The target is a fibronectin type-III domain-containing protein from Phaeodactylum tricornutum.

Target sequence: MSVPKAPTLNFIEASETTIVVEFDPSSDAGVSYILQWKDHSQPWSAASTKTIRASSGKTKAEAEPLEPGTTYCVRLMVRDASGQDGEPSPQLVLDTEQVGCTPKADKACCILL

Starting nanobody, numbered sequentially along the chain: QVKLEESGGGLVQAGRSLRLSCAASEHTIRRRYSGWFRQAPGKERESVAVINDWRGRTSYADSVKGRFTISRDNAKKTLYLQMNSLKPEDTAVYYCAAQVGSKYYLSSWGQGTQVTVSS

Here is the predicted structure of the unmutated complex.
Amino acid sequence: MSVPKAPTLNFIEASETTIVVEFDPSSDAGVSYILQWKDHSQPWSAASTKTIRASSGKTKAEAEPLEPGTTYCVRLMVRDASGQDGEPSPQLVLDTEQVGCTPKADKACCILL
Amino acid sequence: QVKLEESGGGLVQAGRSLRLSCAASEHTIRRRYSGWFRQAPGKERESVAVINDWRGRTSYADSVKGRFTISRDNAKKTLYLQMNSLKPEDTAVYYCAAQVGSKYYLSSWGQGTQVTVSS
């Protein structure tokens, strides 16, 4: 049987150095969740990873530390009990905040075009 | 509900240029990314270039910087990828993708267009 499909990540918030996401863990026993993130300019082979301990309900995960004002790609992988990785979740594409800007990404006060 | 359709792929010799187009049925949310991705046989699909529709902010894979340019015509609902100085390593199926609605993940994908670069 194939590895369970990775849950979809929902965006929660970003700061200058963090991106916080949330997912609903699968009910499958023995699976691990691997958060992956990278600078958009880099291949996935250069991605950072973090194993996420799932809670009984919605689970938050945090990509850190990140560079301010940078475009990141974030995705989730499931690893089954045998150590096999499944297909990743749909990737998020997001910017971290600029240093010294307002907290909402909607404002263009500090972003260079 | 946004439909994406790529065009402009083909067979070209190394050093030549191609321009890809991605027609969208609708763009309803500002401050979202759309972009171009590619997948060569036996390899993972990788991002090539992304553009944010609110600020025009762009990001490129290191492998294409200086050679490829992403742009958008919001009036025509069309995303472009200008590919100059093409190399055999650029051979792949090219996909456009977009964040649609309230979602921050790439939720809409085109069917793909083949680009083959011969030496």

Every structure and binding outcome here comes from prediction, and none has been measured.

## Y33→N and L106→Y

What happens when the binder takes Y33→N in CDR1 and L106→Y in CDR3? Y33 lies against target T71, V93 and D95, hydrogen-bonding to T71 and D95. L106 touches target Q91 and V93 and pairs backbones with Q91.

Predicted binding is greatly reduced, so the starting design remains the template, the best design so far. N33 keeps only the D95 bond, and the pose shifts, with Y106 pairing with V93. Lost packing at 33 or extra bulk at 106 could be responsible.

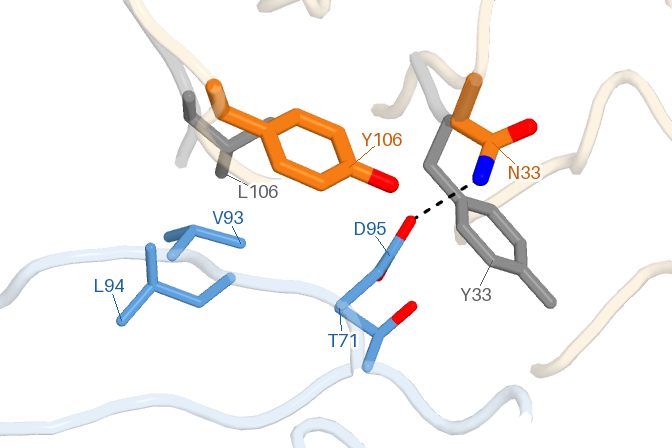
Y33→N and L106→Y near target T71, V93 and D95, with old side chains gray, new ones orange and target residues blue. These views use one predicted model apiece and draw its polar contacts as dashes; the text goes by what most predictions agree on, which may be fewer bonds.

## S59→T and Y105→L

How do S59→T in CDR2 and Y105→L in CDR3 fare? S59 hydrogen-bonds to target H40 and touches T71, while Y105 covers target T8, P90 and L92.

The modelled interaction gets much weaker. No reliable pose emerges, so threonine's branching and the missing ring both remain suspects.

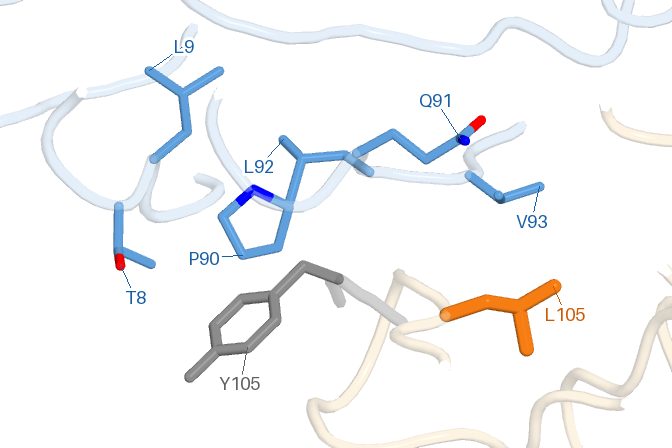
Y105→L beside target T8, P90 and L92.

## Y104→F

Does a hydroxyl matter, as in Y104→F? This CDR3 tyrosine rests on target F11 and L94 and pairs backbones with V93.

The edit is predicted to impair binding. In a shifted pose, F104 keeps F11 and meets the target's K104 and A105, but loses L94 and V93. The hydroxyl had no evident partner, so the cause is unclear.

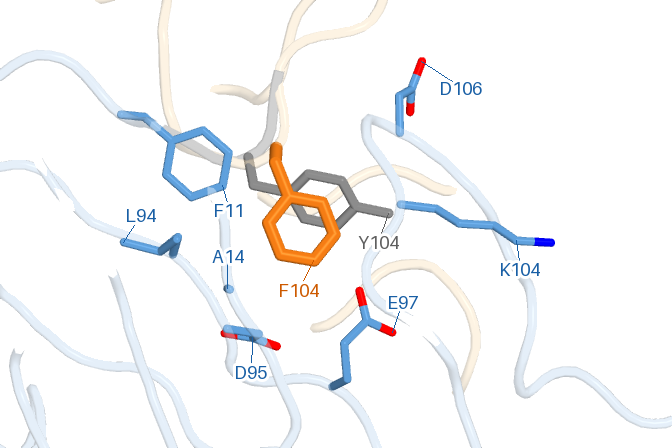
Y104→F among target F11, L94 and K104.

## W54→D and Q99→Y

What about W54→D in CDR2 with Q99→Y in CDR3? W54 leans on target A108, and Q99 hydrogen-bonds to the backbone of target V93.

The predicted effect is strongly negative. The variant has no trustworthy placement; tyrosine may be too bulky to replace glutamine's bond, but neither edit is isolated.

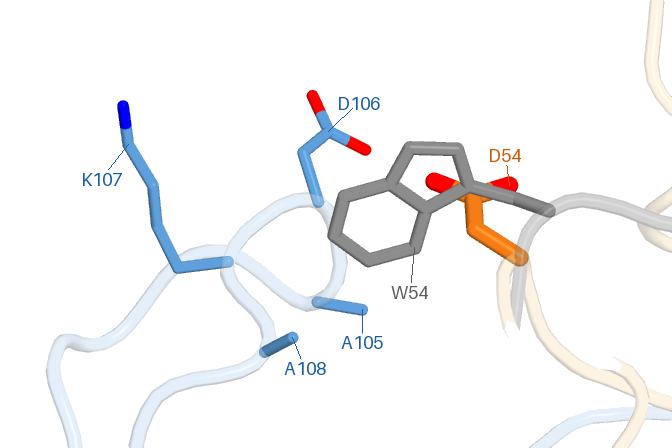
W54→D near target K107 and A108.

## L106→P

Can the binder accommodate L106→P? The leucine contacts target Q91 and V93, and its backbone bonds to that of Q91.

Predicted binding is sharply reduced, and the pose becomes uncertain. Proline lacks an amide hydrogen and constrains the chain, which probably disrupts backbone pairing along this stretch of target.

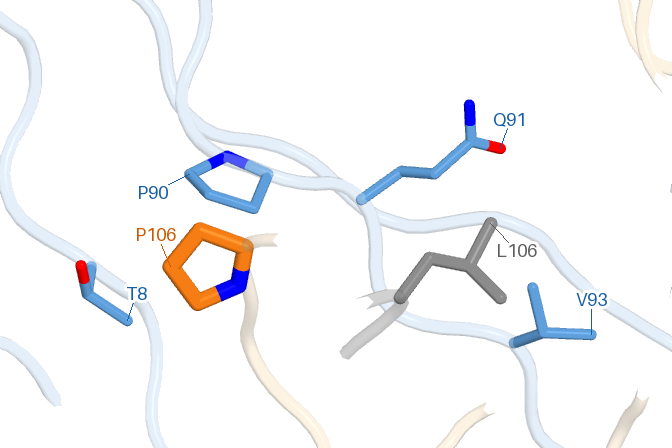
L106→P beside target Q91 and V93.

## Q99→R

Can arginine do glutamine's job in Q99→R? That job is a hydrogen bond to the backbone of target V93.

The modelled interaction gets weaker. R99 finds no lasting partner, and as the pose moves, binder Y33 loses its packing against target T71 and V93. The longer, charged side chain apparently fits poorly here.

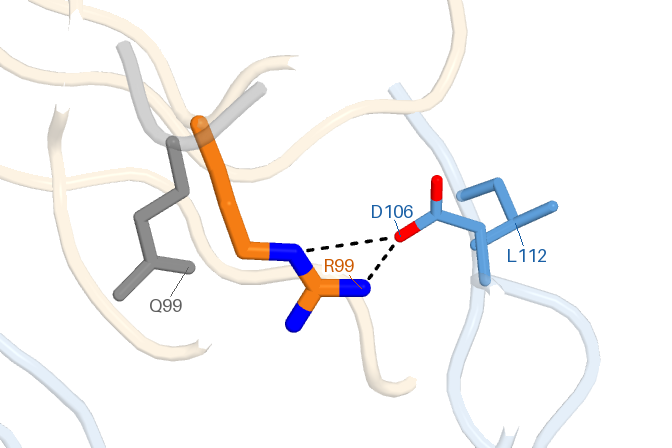
Q99→R with target D106 and L112.

## S59→L and Q99→T

What follows from combining S59→L with Q99→T? S59 hydrogen-bonds to target H40, and Q99 to the backbone of target V93.

The pair is predicted to impair binding severely, leaving no dependable pose. Leucine's side chain cannot hydrogen-bond and threonine may fall short of V93, so either could contribute.

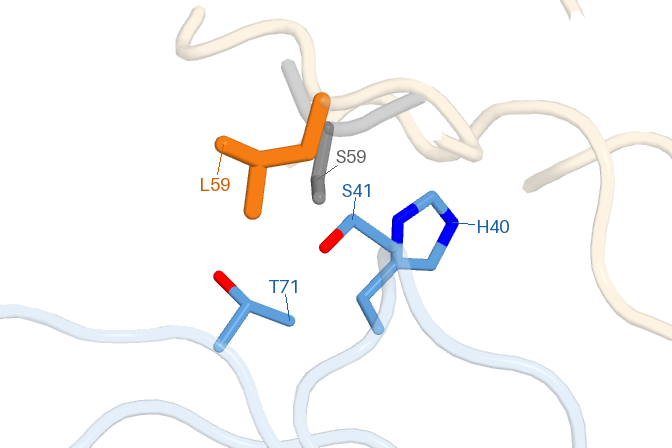
S59→L beside target H40, S41 and T71.

## R55→Y

What does R55→Y do in CDR2? The arginine only grazes target L113.

Predicted binding is essentially unchanged, and the edit is not kept. Y55 settles against target K107, apparently trading one peripheral contact for another.

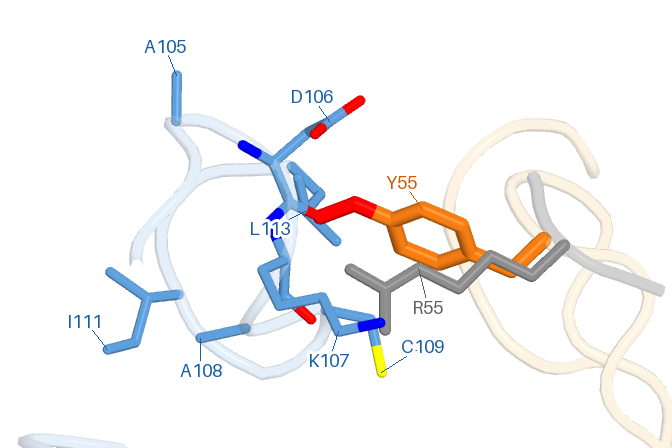
R55→Y near target K107 and L113.

## W54→R and G56→D

How does CDR2 respond to W54→R and G56→D? W54 touches target A108, while G56 has no regular partner.

Predicted binding is improved, and this variant becomes the template. Neither new residue holds a steady contact, and binder Y33 and S59 both lose touch with target T71. The contacts do not explain the gain, and neither edit can claim it alone.

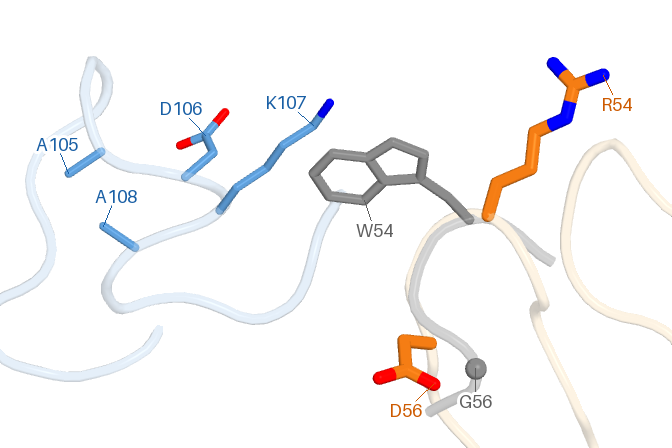
W54→R and G56→D near target D106, K107 and A108.

## R55→D and Y105→W

Where do R55→D and Y105→W lead? R55 now has no stable contact, and Y105 still covers target T8, P90 and L92.

The predicted effect is heavily negative. W105 covers the same residues and D55 engages nothing steadily, but framework residues E44 and E46 lose their packing against target W44. A larger ring or the reversed charge might unsettle the fit.

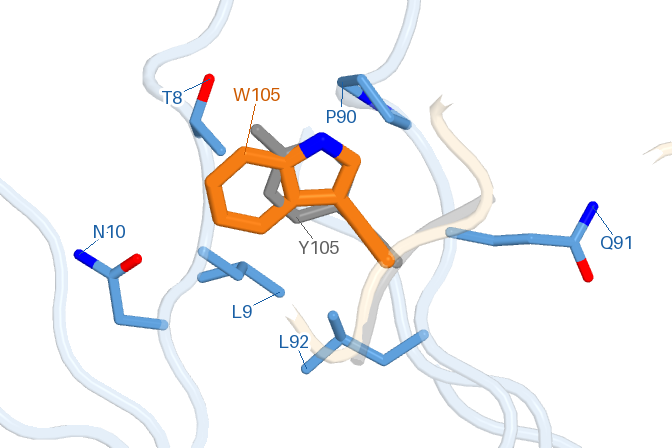
Y105→W against target T8, P90 and L92.

## R55→Q and S59→D

What if the template takes R55→Q and S59→D? R55 lacks a steady partner, whereas S59 touches and hydrogen-bonds to target H40.

The modelled interaction gets far weaker, with no credible pose. All three variants replacing S59 lose their pose, which suggests that H40 favors a small, neutral partner, though each also carries a second edit.

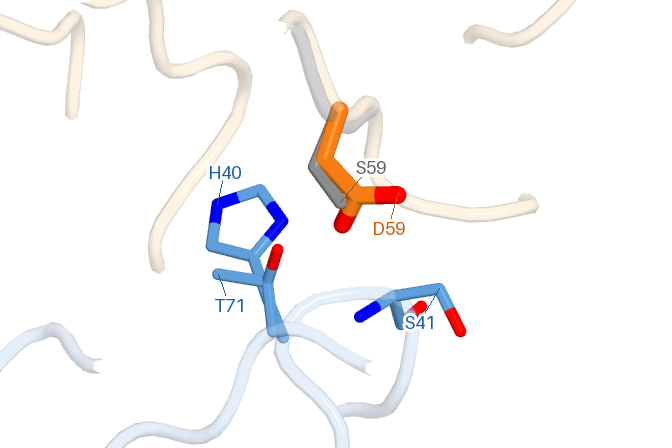
S59→D beside target H40, S41 and T71.

## Y33→L

What does Y33→L do on its own? In this template, the tyrosine lies against target V93 and D95 and hydrogen-bonds to D95.

The edit is predicted to improve binding and is carried into the template. L33 nestles against target T71, L94 and D95, and the pose shifts: binder F37 reaches V93, V50 reaches T71, and R45 bonds through its backbone to Q91. A compact hydrophobic side chain may seat better here. Similar shifts accompany Y104→F and Q99→R, so the movement alone cannot explain the gain.

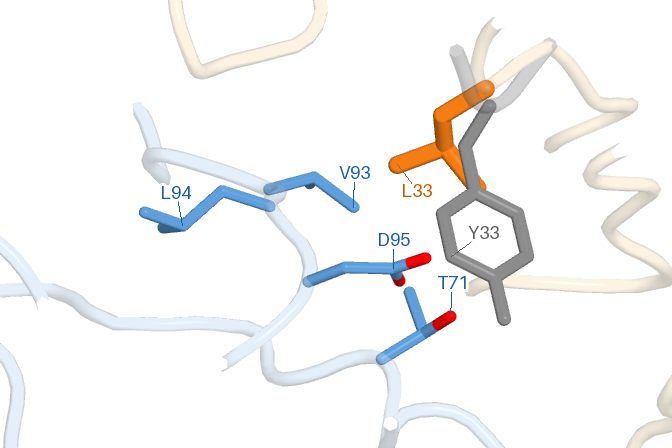
Y33→L among target T71, V93, L94 and D95.

## R31→K

Does R31→K in CDR1 make a difference? The arginine has no consistent contact with the target.

The predicted effect is about neutral, and the template stands. K31 is equally unengaged, although binder R57 gains a bond to the backbone of target G69. Either positive side chain seems acceptable.

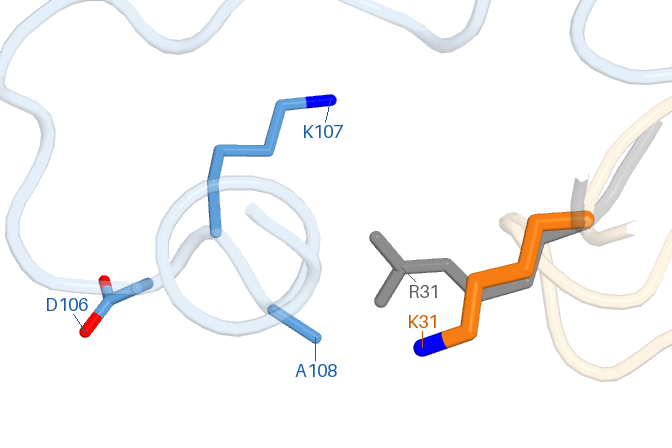
R31→K near target D106, K107 and A108.

## R54→N

What comes of R54→N, which removes a charge? R54 just brushes target C109 and I111.

Predicted binding is about the same, so the template keeps R54. N54 makes no persistent contact, suggesting that the earlier CDR2 gain does not depend on arginine itself.

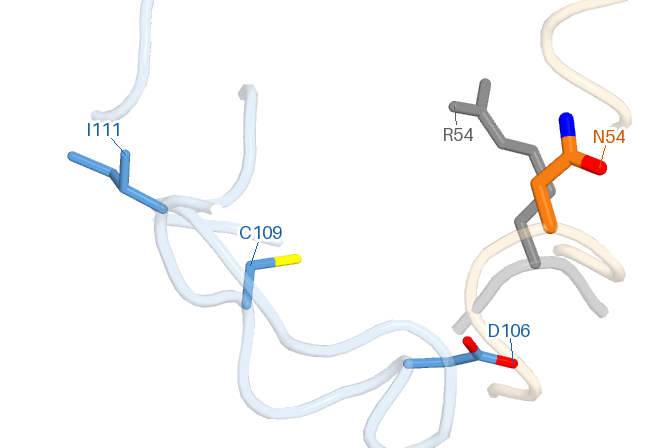
R54→N near target C109 and I111.

## L33→Y and L106→Y

How do two tyrosines, L33→Y and L106→Y, behave together? L33 contacts target T71, L94 and D95, while L106 now touches and pairs backbones with target V93.

The modelled interaction gets much weaker, and no pose is convincing. Earlier templates dock well with Y33, and both variants with Y106 fare badly, so bulk at 106 is a plausible but unisolated cause.

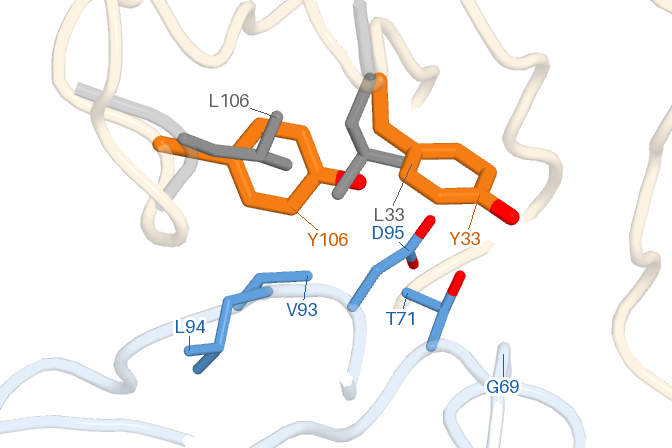
L33→Y and L106→Y around target T71, V93 and D95.

## D53→A and Y104→R

What results from D53→A in CDR2 with Y104→R? D53 has no steady partner, and Y104 rests on target F11.

Predicted binding is roughly unchanged, and neither edit is retained. A53 stays unengaged. R104 keeps F11, bonds to the backbone of target D95 and forms a salt bridge with target E97. The cost of stripping water from these charges may offset the new bonds.

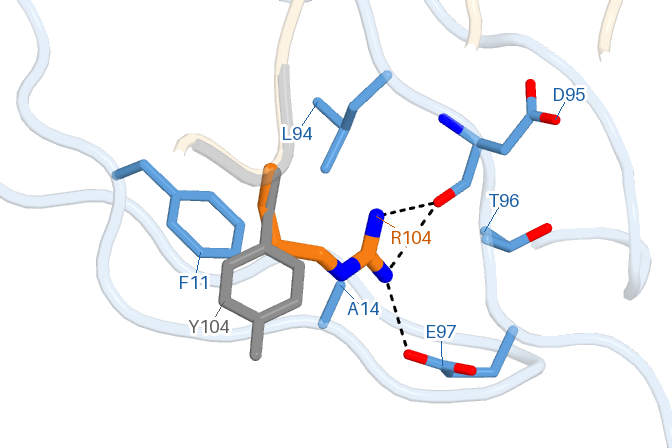
Y104→R beside target F11, D95 and E97.

## L33→I and Y105→L

Are L33→I and Y105→L interchangeable with the residues they replace? L33 touches target T71, L94 and D95, and Y105 lies on target F11 and L92.

The pair is predicted to impair binding greatly. I33 keeps only D95, and L105 trades F11 for L94. The pose shifts, and binder E44 loses its packing against target W44. Side-chain shape probably matters beyond hydrophobicity, though the two edits cannot be separated.

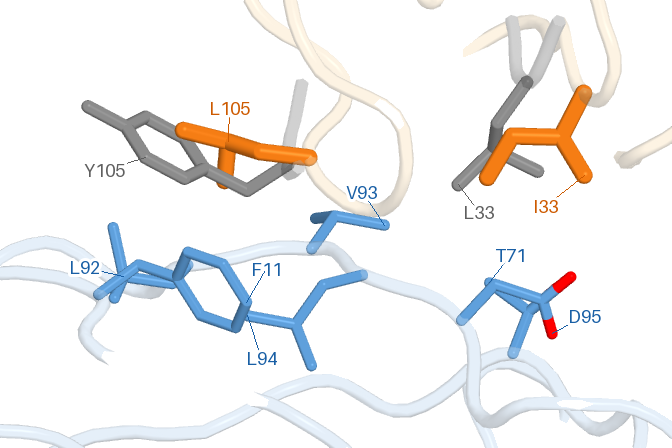
L33→I and Y105→L among target F11, L92, L94 and D95.

## What the target wants

The best design overall carries Y33→L, W54→R and G56→D, with a confidently modelled interface and better predicted binding than the start.

Its sequence: QVKLEESGGGLVQAGRSLRLSCAASEHTIRRRLSGWFRQAPGKERESVAVINDRRDRTSYADSVKGRFTISRDNAKKTLYLQMNSLKPEDTAVYYCAAQVGSKYYLSSWGQGTQVTVSS

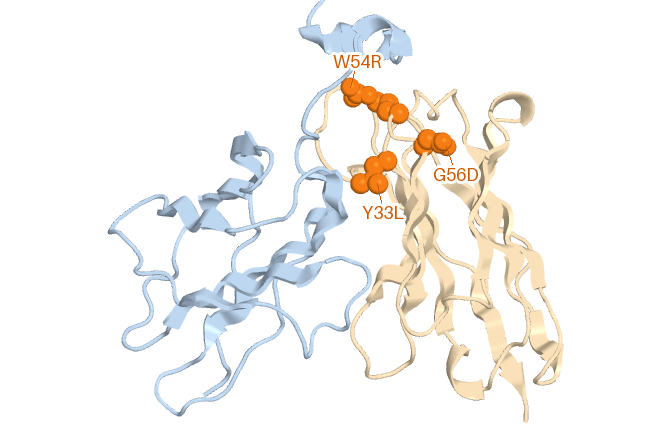
The final complex, with the target pale blue, the binder pale orange and side chains differing from the start as orange spheres.

The predictions favor hydrophobic packing around the target's L92–D95 strand. Binder position 33 does best with leucine, L106 pairs backbones with target V93, and Y105 covers target F11 and L92. Position 104 also meets F11, with tyrosine or possibly arginine.

Polar contacts surround this core. Binder S47 and S59 hydrogen-bond to target H40, and D62 to S41 and Q42. Binder R55 and R57 form salt bridges with target D95, and E44 with target R75. Of these, only 55 and 59 are varied. Positions 31, 53 and 54 appear more tolerant, with R54 and D56 beneficial as a pair.

The predictions argue against proline at 106, arginine at 99 and phenylalanine at 104. On the less direct evidence of paired edits, they also discourage replacing S59 or Y105, placing asparagine or isoleucine at 33, and putting tyrosine at 106.